# A nanobody against a DUF2188 domain

A histidine on an exposed helix is the landmark of this site, offering a ring that can both pack against side chains and form hydrogen bonds. It belongs to a DUF2188 domain-containing protein from Alphaproteobacteria, and the binder is a nanobody of 121 residues. Nothing here was measured: every structure and outcome is a computed prediction.

Target sequence: MKDVQLQVQPASGGWWIECDPPIEPTFFHSGARAETVARNLAIHLSGAGHDVRVLIEDRANQGVATQRYFAL

Starting nanobody: EVQLVESGGGTVQPGGSLRLSCEVSGTIVSRSVMGWDRQAPGKQRELVATIFPRGATRYADSVKGRFAISRDKDKNTVYLEMNNLKPEDTAVYYCDVFDLYPSDLDNLTSWGQGTQVTVSS

Modelled complex:
Amino acid sequence: MKDVQLQVQPASGGWWIECDPPIEPTFFHSGARAETVARNLAIHLSGAGHDVRVLIEDRANQGVATQRYFAL
Amino acid sequence: EVQLVESGGGTVQPGGSLRLSCEVSGTIVSRSVMGWDRQAPGKQRELVATIFPRGATRYADSVKGRFAISRDKDKNTVYLEMNNLKPEDTAVYYCDVFDLYPSDLDNLTSWGQGTQVTVSS
């Protein structure tokens, strides 16, 4: 069962990261930066025992990538 | 730039309690994902507690109900209250931070130098 879910979503003028458990809304002007931060957070949390799922959307709000990071 | 300084470690008997502190500079603890990790000799580092910006907490199963992570926004400090300590809790404990507002992408995660906790039987 996943402990954390991250979603990189488009917004007007940029991109933001949504997280469950909630974080403050984190806004980026670049989708590449948003994705890098989200994936690195997932790696950080999974290396320490969380199951993490990351969903990346495109400008049309369609999921274009999903990655699971398993706790071992 | 981001610096974390752990303190509060020591030697205690089984069943004892300790409170670890982590003073943070270079970022704001309430806007970051904060955590405590530990590493015992010959074992891999493991995350034991996490606190998210909005206050949600997560714990490793091995410490759940015994450890509590918290923070003090005014002092920019994170704590780990450890109760009912067991010999298997013996480890170096590290505070960590994941920066959600990075100025560059090379420095997302930082750790301190660690503080030793020893639970002697």

Numbering is sequential along each chain, with no antibody scheme applied. The histidine is the target's His44, and the nanobody's CDR3 lies along its helix, reaching back to Arg33. CDR2 covers the neighbouring target loop from Pro21 to Glu24. Each mutant is built on the current lead, initially the starting nanobody, and compared with it.

## Val97 to Leu

Changing Val97 to Leu in CDR3 leaves predicted affinity about the same. Neither side chain holds a contact with the target. Framework Leu47 gains a backbone hydrogen bond to the target's Ala48 and packing on its His50, while the binder's Pro102 leaves the target's Val37. The substitution is not kept.

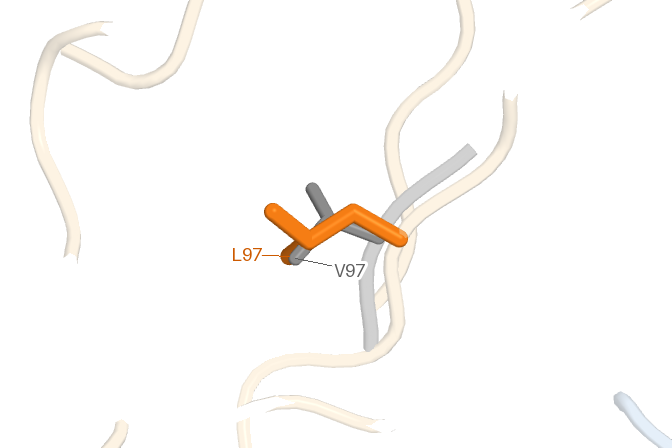
Val97 to Leu, with the old side chain gray and the new one orange; target residues, blue in the close-ups, are too distant to appear here. The close-ups each come from a single predicted structure, whose polar contacts are dashed; some don't hold up in repeat predictions, and the text doesn't count them.

## Phe98 to Ser and Tyr101 to Arg

With Phe98 to Ser and Tyr101 to Arg, predicted affinity falls, and the pair is dropped. In the current lead, Phe98 rests on the target's Val37, Asn40, Leu41 and His44, and Tyr101 on its Thr26. The mutant cannot be placed reliably. Removing both aromatic rings from CDR3 probably costs packing, though their shares cannot be separated.

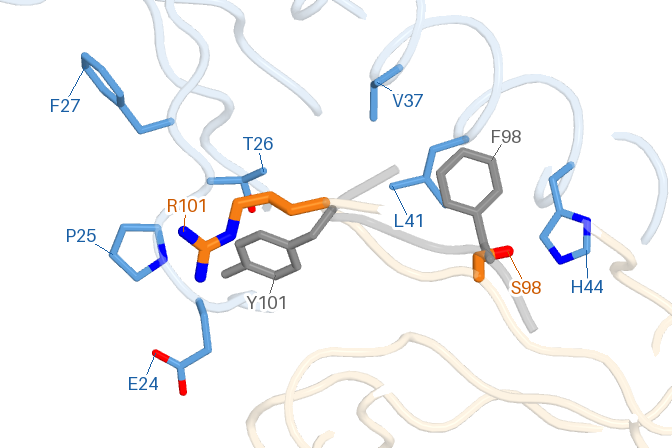
Phe98 to Ser and Tyr101 to Arg, laid onto the earlier pose, near target residues including Thr26, Val37, Leu41 and His44.

## Asp96 to Glu and Leu108 to Trp

Combining Asp96 to Glu with Leu108 to Trp makes predicted affinity fall. In CDR3, Asp96 hydrogen-bonds to the target's His44, and Leu108 lies against its Val37 and Asn40. No dependable pose emerges for the mutant. A longer acid could misplace the hydrogen bond, or tryptophan could crowd the helix; neither is kept.

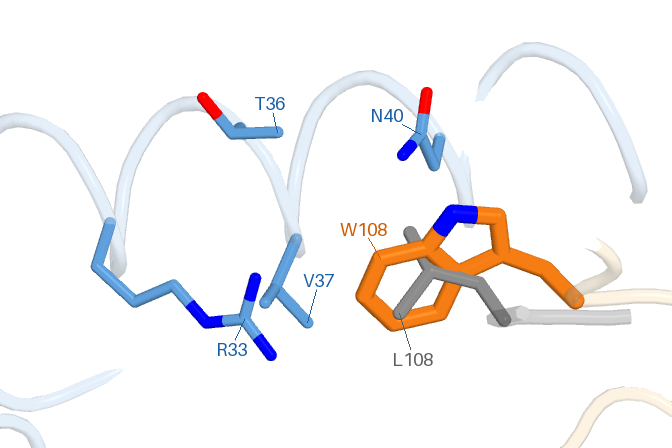
Leu108 to Trp beside the target's Arg33, Thr36, Val37 and Asn40.

## Val33 to Ile

Val33 to Ile, in CDR1, makes little difference to predicted affinity. Valine touches the target's Leu41, and the longer isoleucine also reaches Ile23. Binder Leu47 picks up the target's Gly49 and His50, but Phe52 loses the target's Leu45 and Pro102 its Val37. The gains and losses may cancel, and the current lead stands.

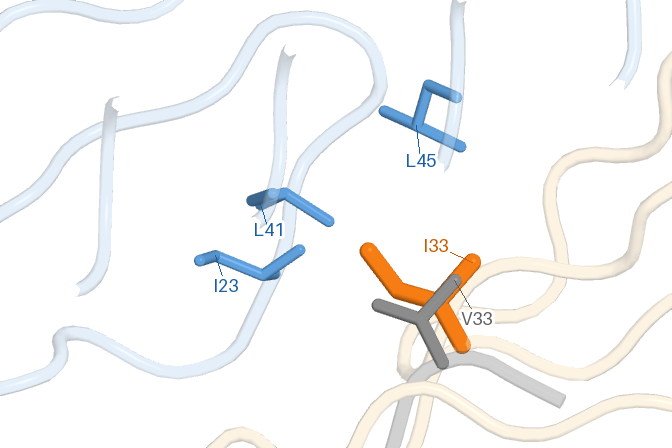
Val33 to Ile among the target's Ile23, Leu41 and Leu45.

## Ser103 to Ala

Predicted affinity holds steady with Ser103 to Ala. Either residue at this CDR3 position only grazes the target's Arg33, so the hydroxyl seems to contribute little here. Serine stays.

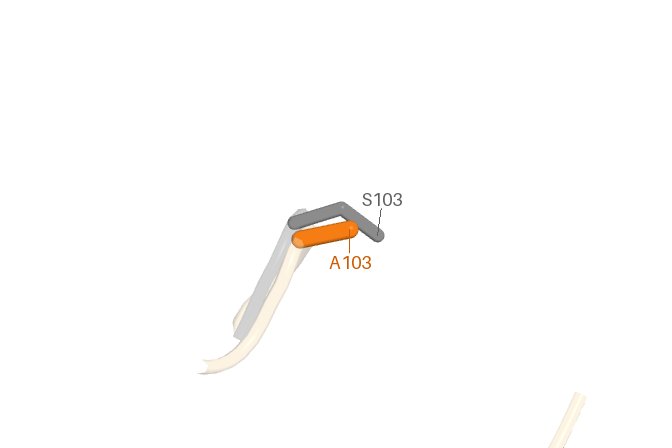
Ser103 to Ala, with no target residue near enough to draw.

## Pro53 to Ser and Pro102 to Lys

Pro53 to Ser together with Pro102 to Lys makes predicted affinity rise, and this mutant becomes the current lead. In CDR2, Pro53 simply packed on the target's Ile23; serine also contacts Glu24 and hydrogen-bonds to its backbone. In CDR3, Lys102 retains proline's backbone hydrogen bond to the target's Arg33 but gives up Val37.

Nearby, binder Phe52 gains the target's Ile23, Arg54 forms a backbone hydrogen bond with its Pro22, and Leu100 moves from its Ile23 to Thr26. Shedding the prolines may let both loops settle better, but neither substitution can take the credit alone.

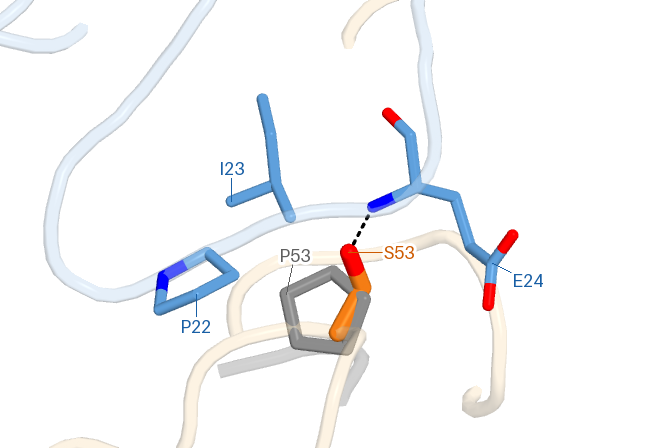
Pro53 to Ser against the target's Pro22, Ile23 and Glu24.

## Leu105 to Phe

Leu105 to Phe brings a steep fall in predicted affinity and is discarded. This CDR3 leucine packs on the target's Arg33 and Thr36, whereas the mutant yields no trustworthy pose. A rigid, wider ring probably does not fit against this part of the helix.

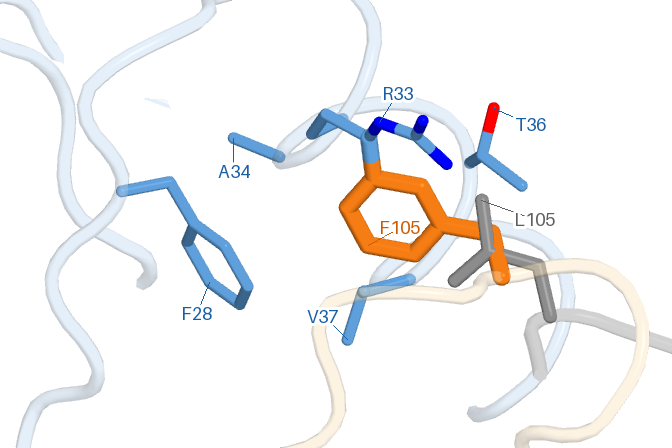
Leu105 to Phe near the target's Phe28, Arg33, Ala34, Thr36 and Val37.

## Val33 to Ile and Arg54 to Leu

When Val33 to Ile is paired with Arg54 to Leu, predicted affinity rises, and both are carried forward. Ile33 again adds the target's Ile23 to its contact with Leu41. In CDR2, Leu54 covers the target's Pro22, Ile23 and Glu24 as arginine did, but without the salt bridge to Glu24 or the backbone hydrogen bond to Pro22.

The salt bridge is evidently dispensable, perhaps because an exposed ion pair is worth less than nonpolar cover on this loop. Ile33 alone was neutral, but in a different background, so the gain belongs to the pair.

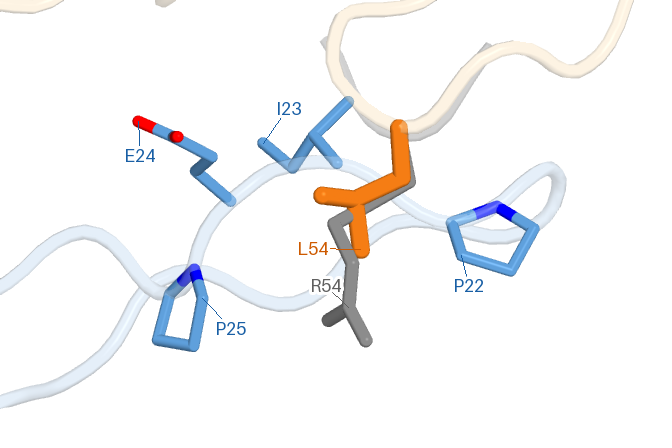
Arg54 to Leu over the target's Pro22, Ile23, Glu24 and Pro25.

## Arg58 to Asn and Val97 to Leu

Predicted affinity falls with Arg58 to Asn and Val97 to Leu, so neither is adopted. Arg58 in CDR2 spans the target's Pro21 and His50, while the shorter asparagine reaches only His50. Leu97 loses valine's faint contact with the target's His44. Binder Ser103 gains a backbone hydrogen bond to the target's Arg33, but Leu100 comes away from its Thr26 and Val37. Lost packing may account for the decline.

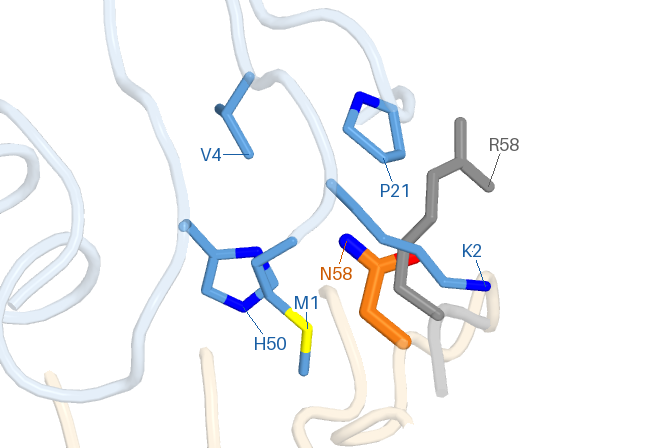
Arg58 to Asn near target residues including Val4, Pro21 and His50.

## Phe98 to Tyr and Thr109 to Val

Phe98 to Tyr with Thr109 to Val sends predicted affinity sharply down, and both are set aside. Phe98 sits on the target's Asn40, Leu41 and His44, and Thr109, also in CDR3, just brushes His44. The mutant's placement is too uncertain to interpret. Adding a hydroxyl to the packed ring or removing one near the histidine could be responsible.

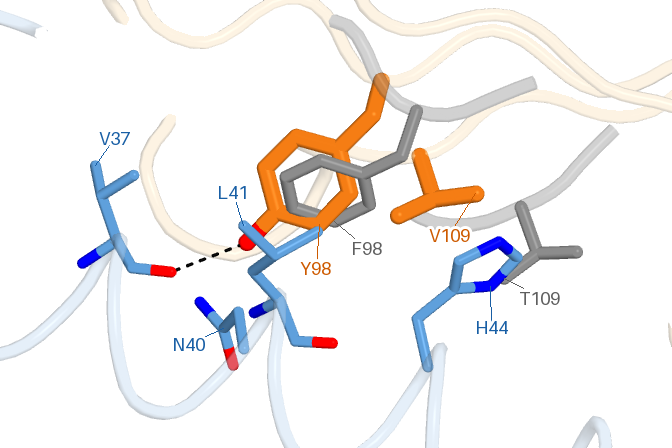
Phe98 to Tyr and Thr109 to Val by the target's Val37, Asn40, Leu41 and His44.

## Val97 to Leu

Val97 to Leu, alone on the current lead, leaves predicted affinity essentially unchanged and is not kept. Both side chains only skim the target's His44. Binder Leu47 gains a backbone hydrogen bond to the target's Ala48 and Trp111 meets its His44, while Leu100 loses its Val37 and Tyr101 its Thr26. This neutrality points to Asn58 as the likelier culprit in the earlier pairing.

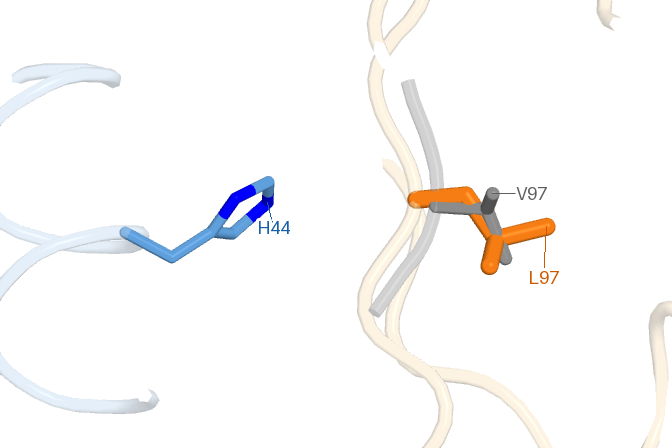
Val97 to Leu beside the target's His44.

## Arg58 to Asn and Thr109 to Ser

For Arg58 to Asn with Thr109 to Ser, predicted affinity falls a long way, and the current lead stands. Asn58 again keeps the target's His50 but loses Pro21, and Ser109 lacks even threonine's light touch on His44. The nanobody shifts, and its Ala56 also leaves the target's Pro21, suggesting a loosened CDR2.

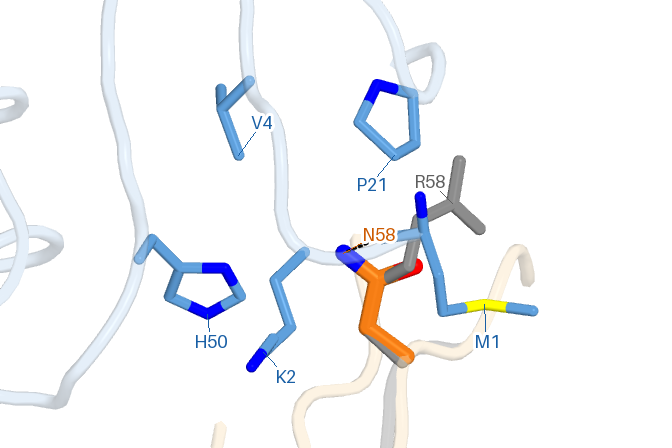
Arg58 to Asn with the target's Met1, Lys2, Val4, Pro21 and His50.

## Thr109 to Ser

With Thr109 to Ser alone, predicted affinity rises, and serine joins the current lead. Where threonine hardly met the target's His44, serine hydrogen-bonds to it, perhaps because the hydroxyl turns more freely without the methyl group. Binder Leu47 also gains a backbone hydrogen bond to the target's Ala48. The preceding fall therefore seems to stem from Asn58, alone or through the combination.

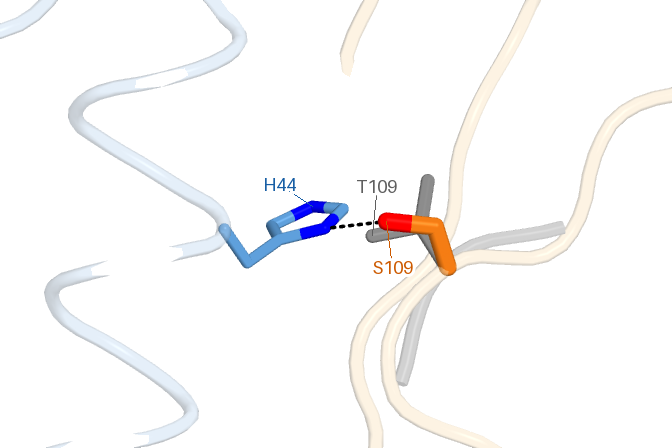
Thr109 to Ser next to the target's His44.

## Ser110 to Arg

Ser110 to Arg produces a rise in predicted affinity and is retained. Serine at this CDR3 position has no lasting target contact, and arginine only grazes His44. Elsewhere, binder Ser103 gains a backbone hydrogen bond to the target's Arg33, Leu105 packs on its Thr36, and Ser109 on its His44. Packing is lost between binder Leu47, Ala56 and Tyr101 and the target's Ala48, Pro21 and Thr26, respectively. Arginine's own contacts do not explain the gain, which may come from a reseated CDR3.

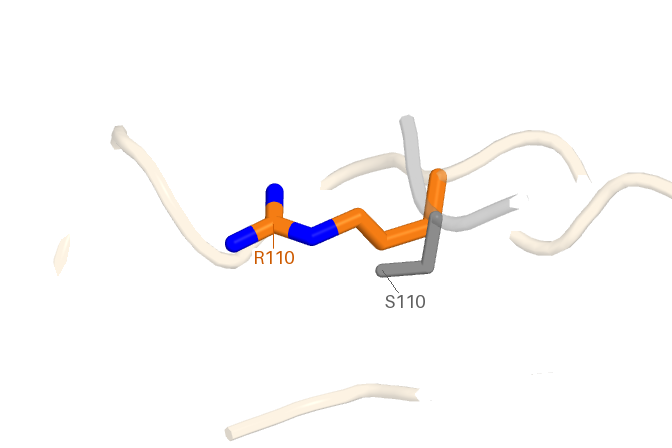
Ser110 to Arg, with no target residue within drawing range.

## Arg58 to Asn and Lys102 to Ala

Arg58 to Asn plus Lys102 to Ala gives a fall in predicted affinity, and neither is kept. Asn58 once more touches the target's His50 without reaching Pro21, and binder Leu100 loses the target's Leu41. Ala102 preserves the hydrogen bond to the target's Arg33, as suits a backbone interaction. Suspicion again rests on Asn58, although alanine may contribute.

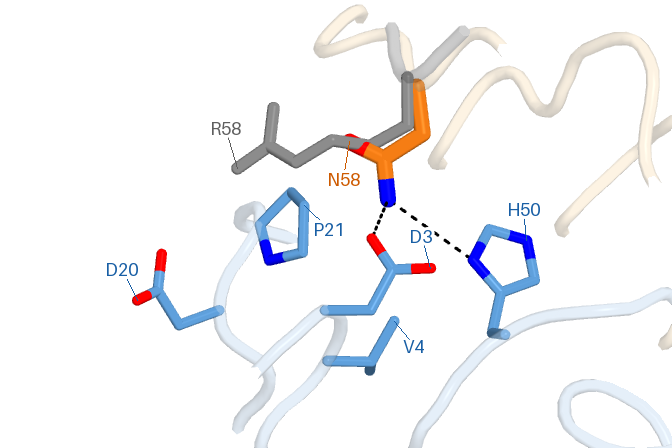
Arg58 to Asn near the target's Asp3, Val4, Asp20, Pro21 and His50.

## Asn107 to Glu

Asn107 to Glu has no clear effect on predicted affinity. Neither residue at this CDR3 position engages the target steadily, so the added charge appears to have no partner. Asparagine remains.

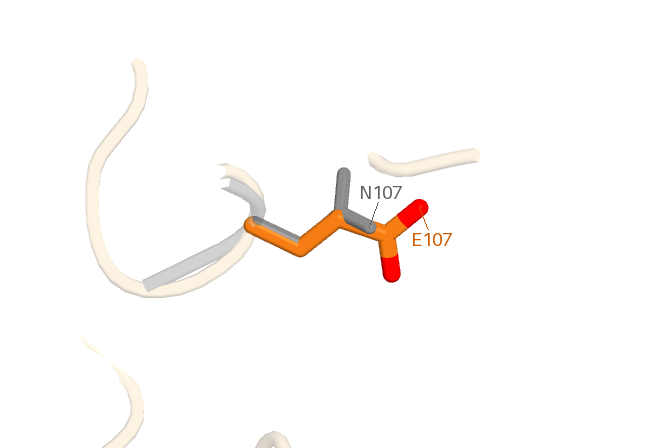
Asn107 to Glu, with no target residue close enough to show.

## Ser103 to Tyr

Predicted affinity falls steeply with Ser103 to Tyr, which is rejected. Serine's backbone hydrogen bond to the target's Arg33 gives way to glancing contacts with Arg33 and Asn40, and binder Lys102 loses its own bond to Arg33. Leu105 slides from the target's Thr36 to Asn40, and Leu108 gains a backbone hydrogen bond to His44 as Ser109 stops packing there. Since alanine was tolerated earlier, the ring's bulk probably displaces CDR3.

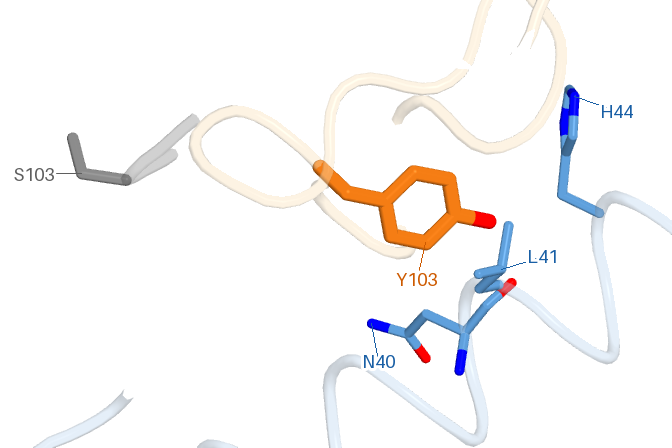
Ser103 to Tyr, with the old binder laid onto the new pose, near the target's Asn40, Leu41 and His44.

## Phe98 to Tyr

Phe98 to Tyr by itself causes a large fall in predicted affinity, so phenylalanine stays. Tyrosine keeps the target's Leu41 and His44 but loses Asn40, and the pose moves. Binder Asp96 stops packing on His44, and both Lys102 and Ser103 lose their backbone hydrogen bonds to the target's Arg33. The closely packed site seems unable to accommodate the hydroxyl.

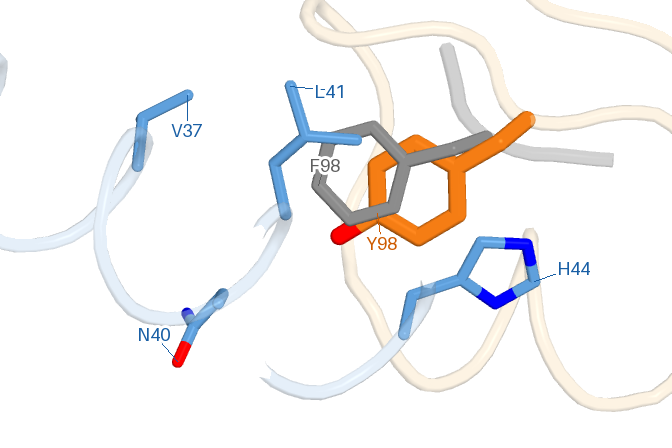
Phe98 to Tyr against the target's Val37, Asn40, Leu41 and His44.

## What this target wants from a binder

The best design carries Val33 to Ile, Pro53 to Ser, Arg54 to Leu, Pro102 to Lys, Thr109 to Ser and Ser110 to Arg. Its predicted affinity is far above that of the starting nanobody, and its interface is modelled with confidence.

Final nanobody: EVQLVESGGGTVQPGGSLRLSCEVSGTIVSRSIMGWDRQAPGKQRELVATIFSLGATRYADSVKGRFAISRDKDKNTVYLEMNNLKPEDTAVYYCDVFDLYKSDLDNLSRWGQGTQVTVSS

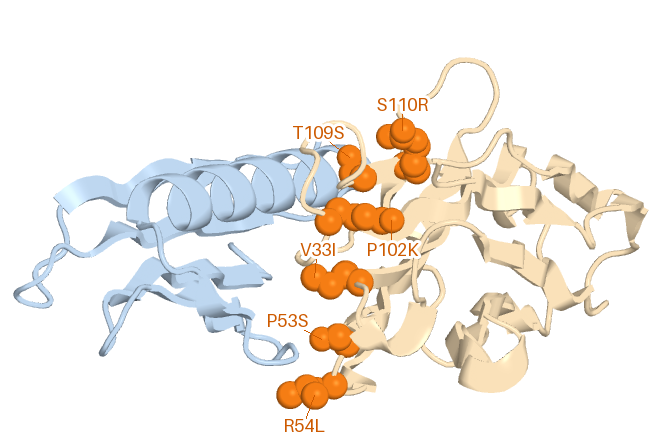
The final complex, with the target pale blue, the binder pale orange and the side chains that differ from the start as orange spheres.

Along the target's helix, the predictions favor closely fitted nonpolar side chains: Phe98 on Asn40, Leu41 and His44, Leu105 on Thr36, and Leu108 on Asn40. Binder Ile33 and Leu100 bridge the target's Leu41 and Ile23. Around His44 they favor short polar residues, Asp96 and Ser109, with Arg110 probably helping indirectly. The target's Arg33 is held by the backbone of binder residues 102 and 103, and a small side chain suits 103.

On the target's proline-rich loop, the predictions favor nonpolar cover from Phe52 and Leu54, a hydrogen bond from Ser53 to the Glu24 backbone, and the long reach of Arg58 across Pro21 and His50. Binder positions 97 and 107 made little difference with the residues tried.

The clearest things to avoid are tyrosine at binder position 98 or 103 and phenylalanine at 105, each of which alone sharply lowers predicted affinity. Asparagine at 58 also looks unfavorable: it was never tried alone, but predicted affinity falls in every mutant that carries it.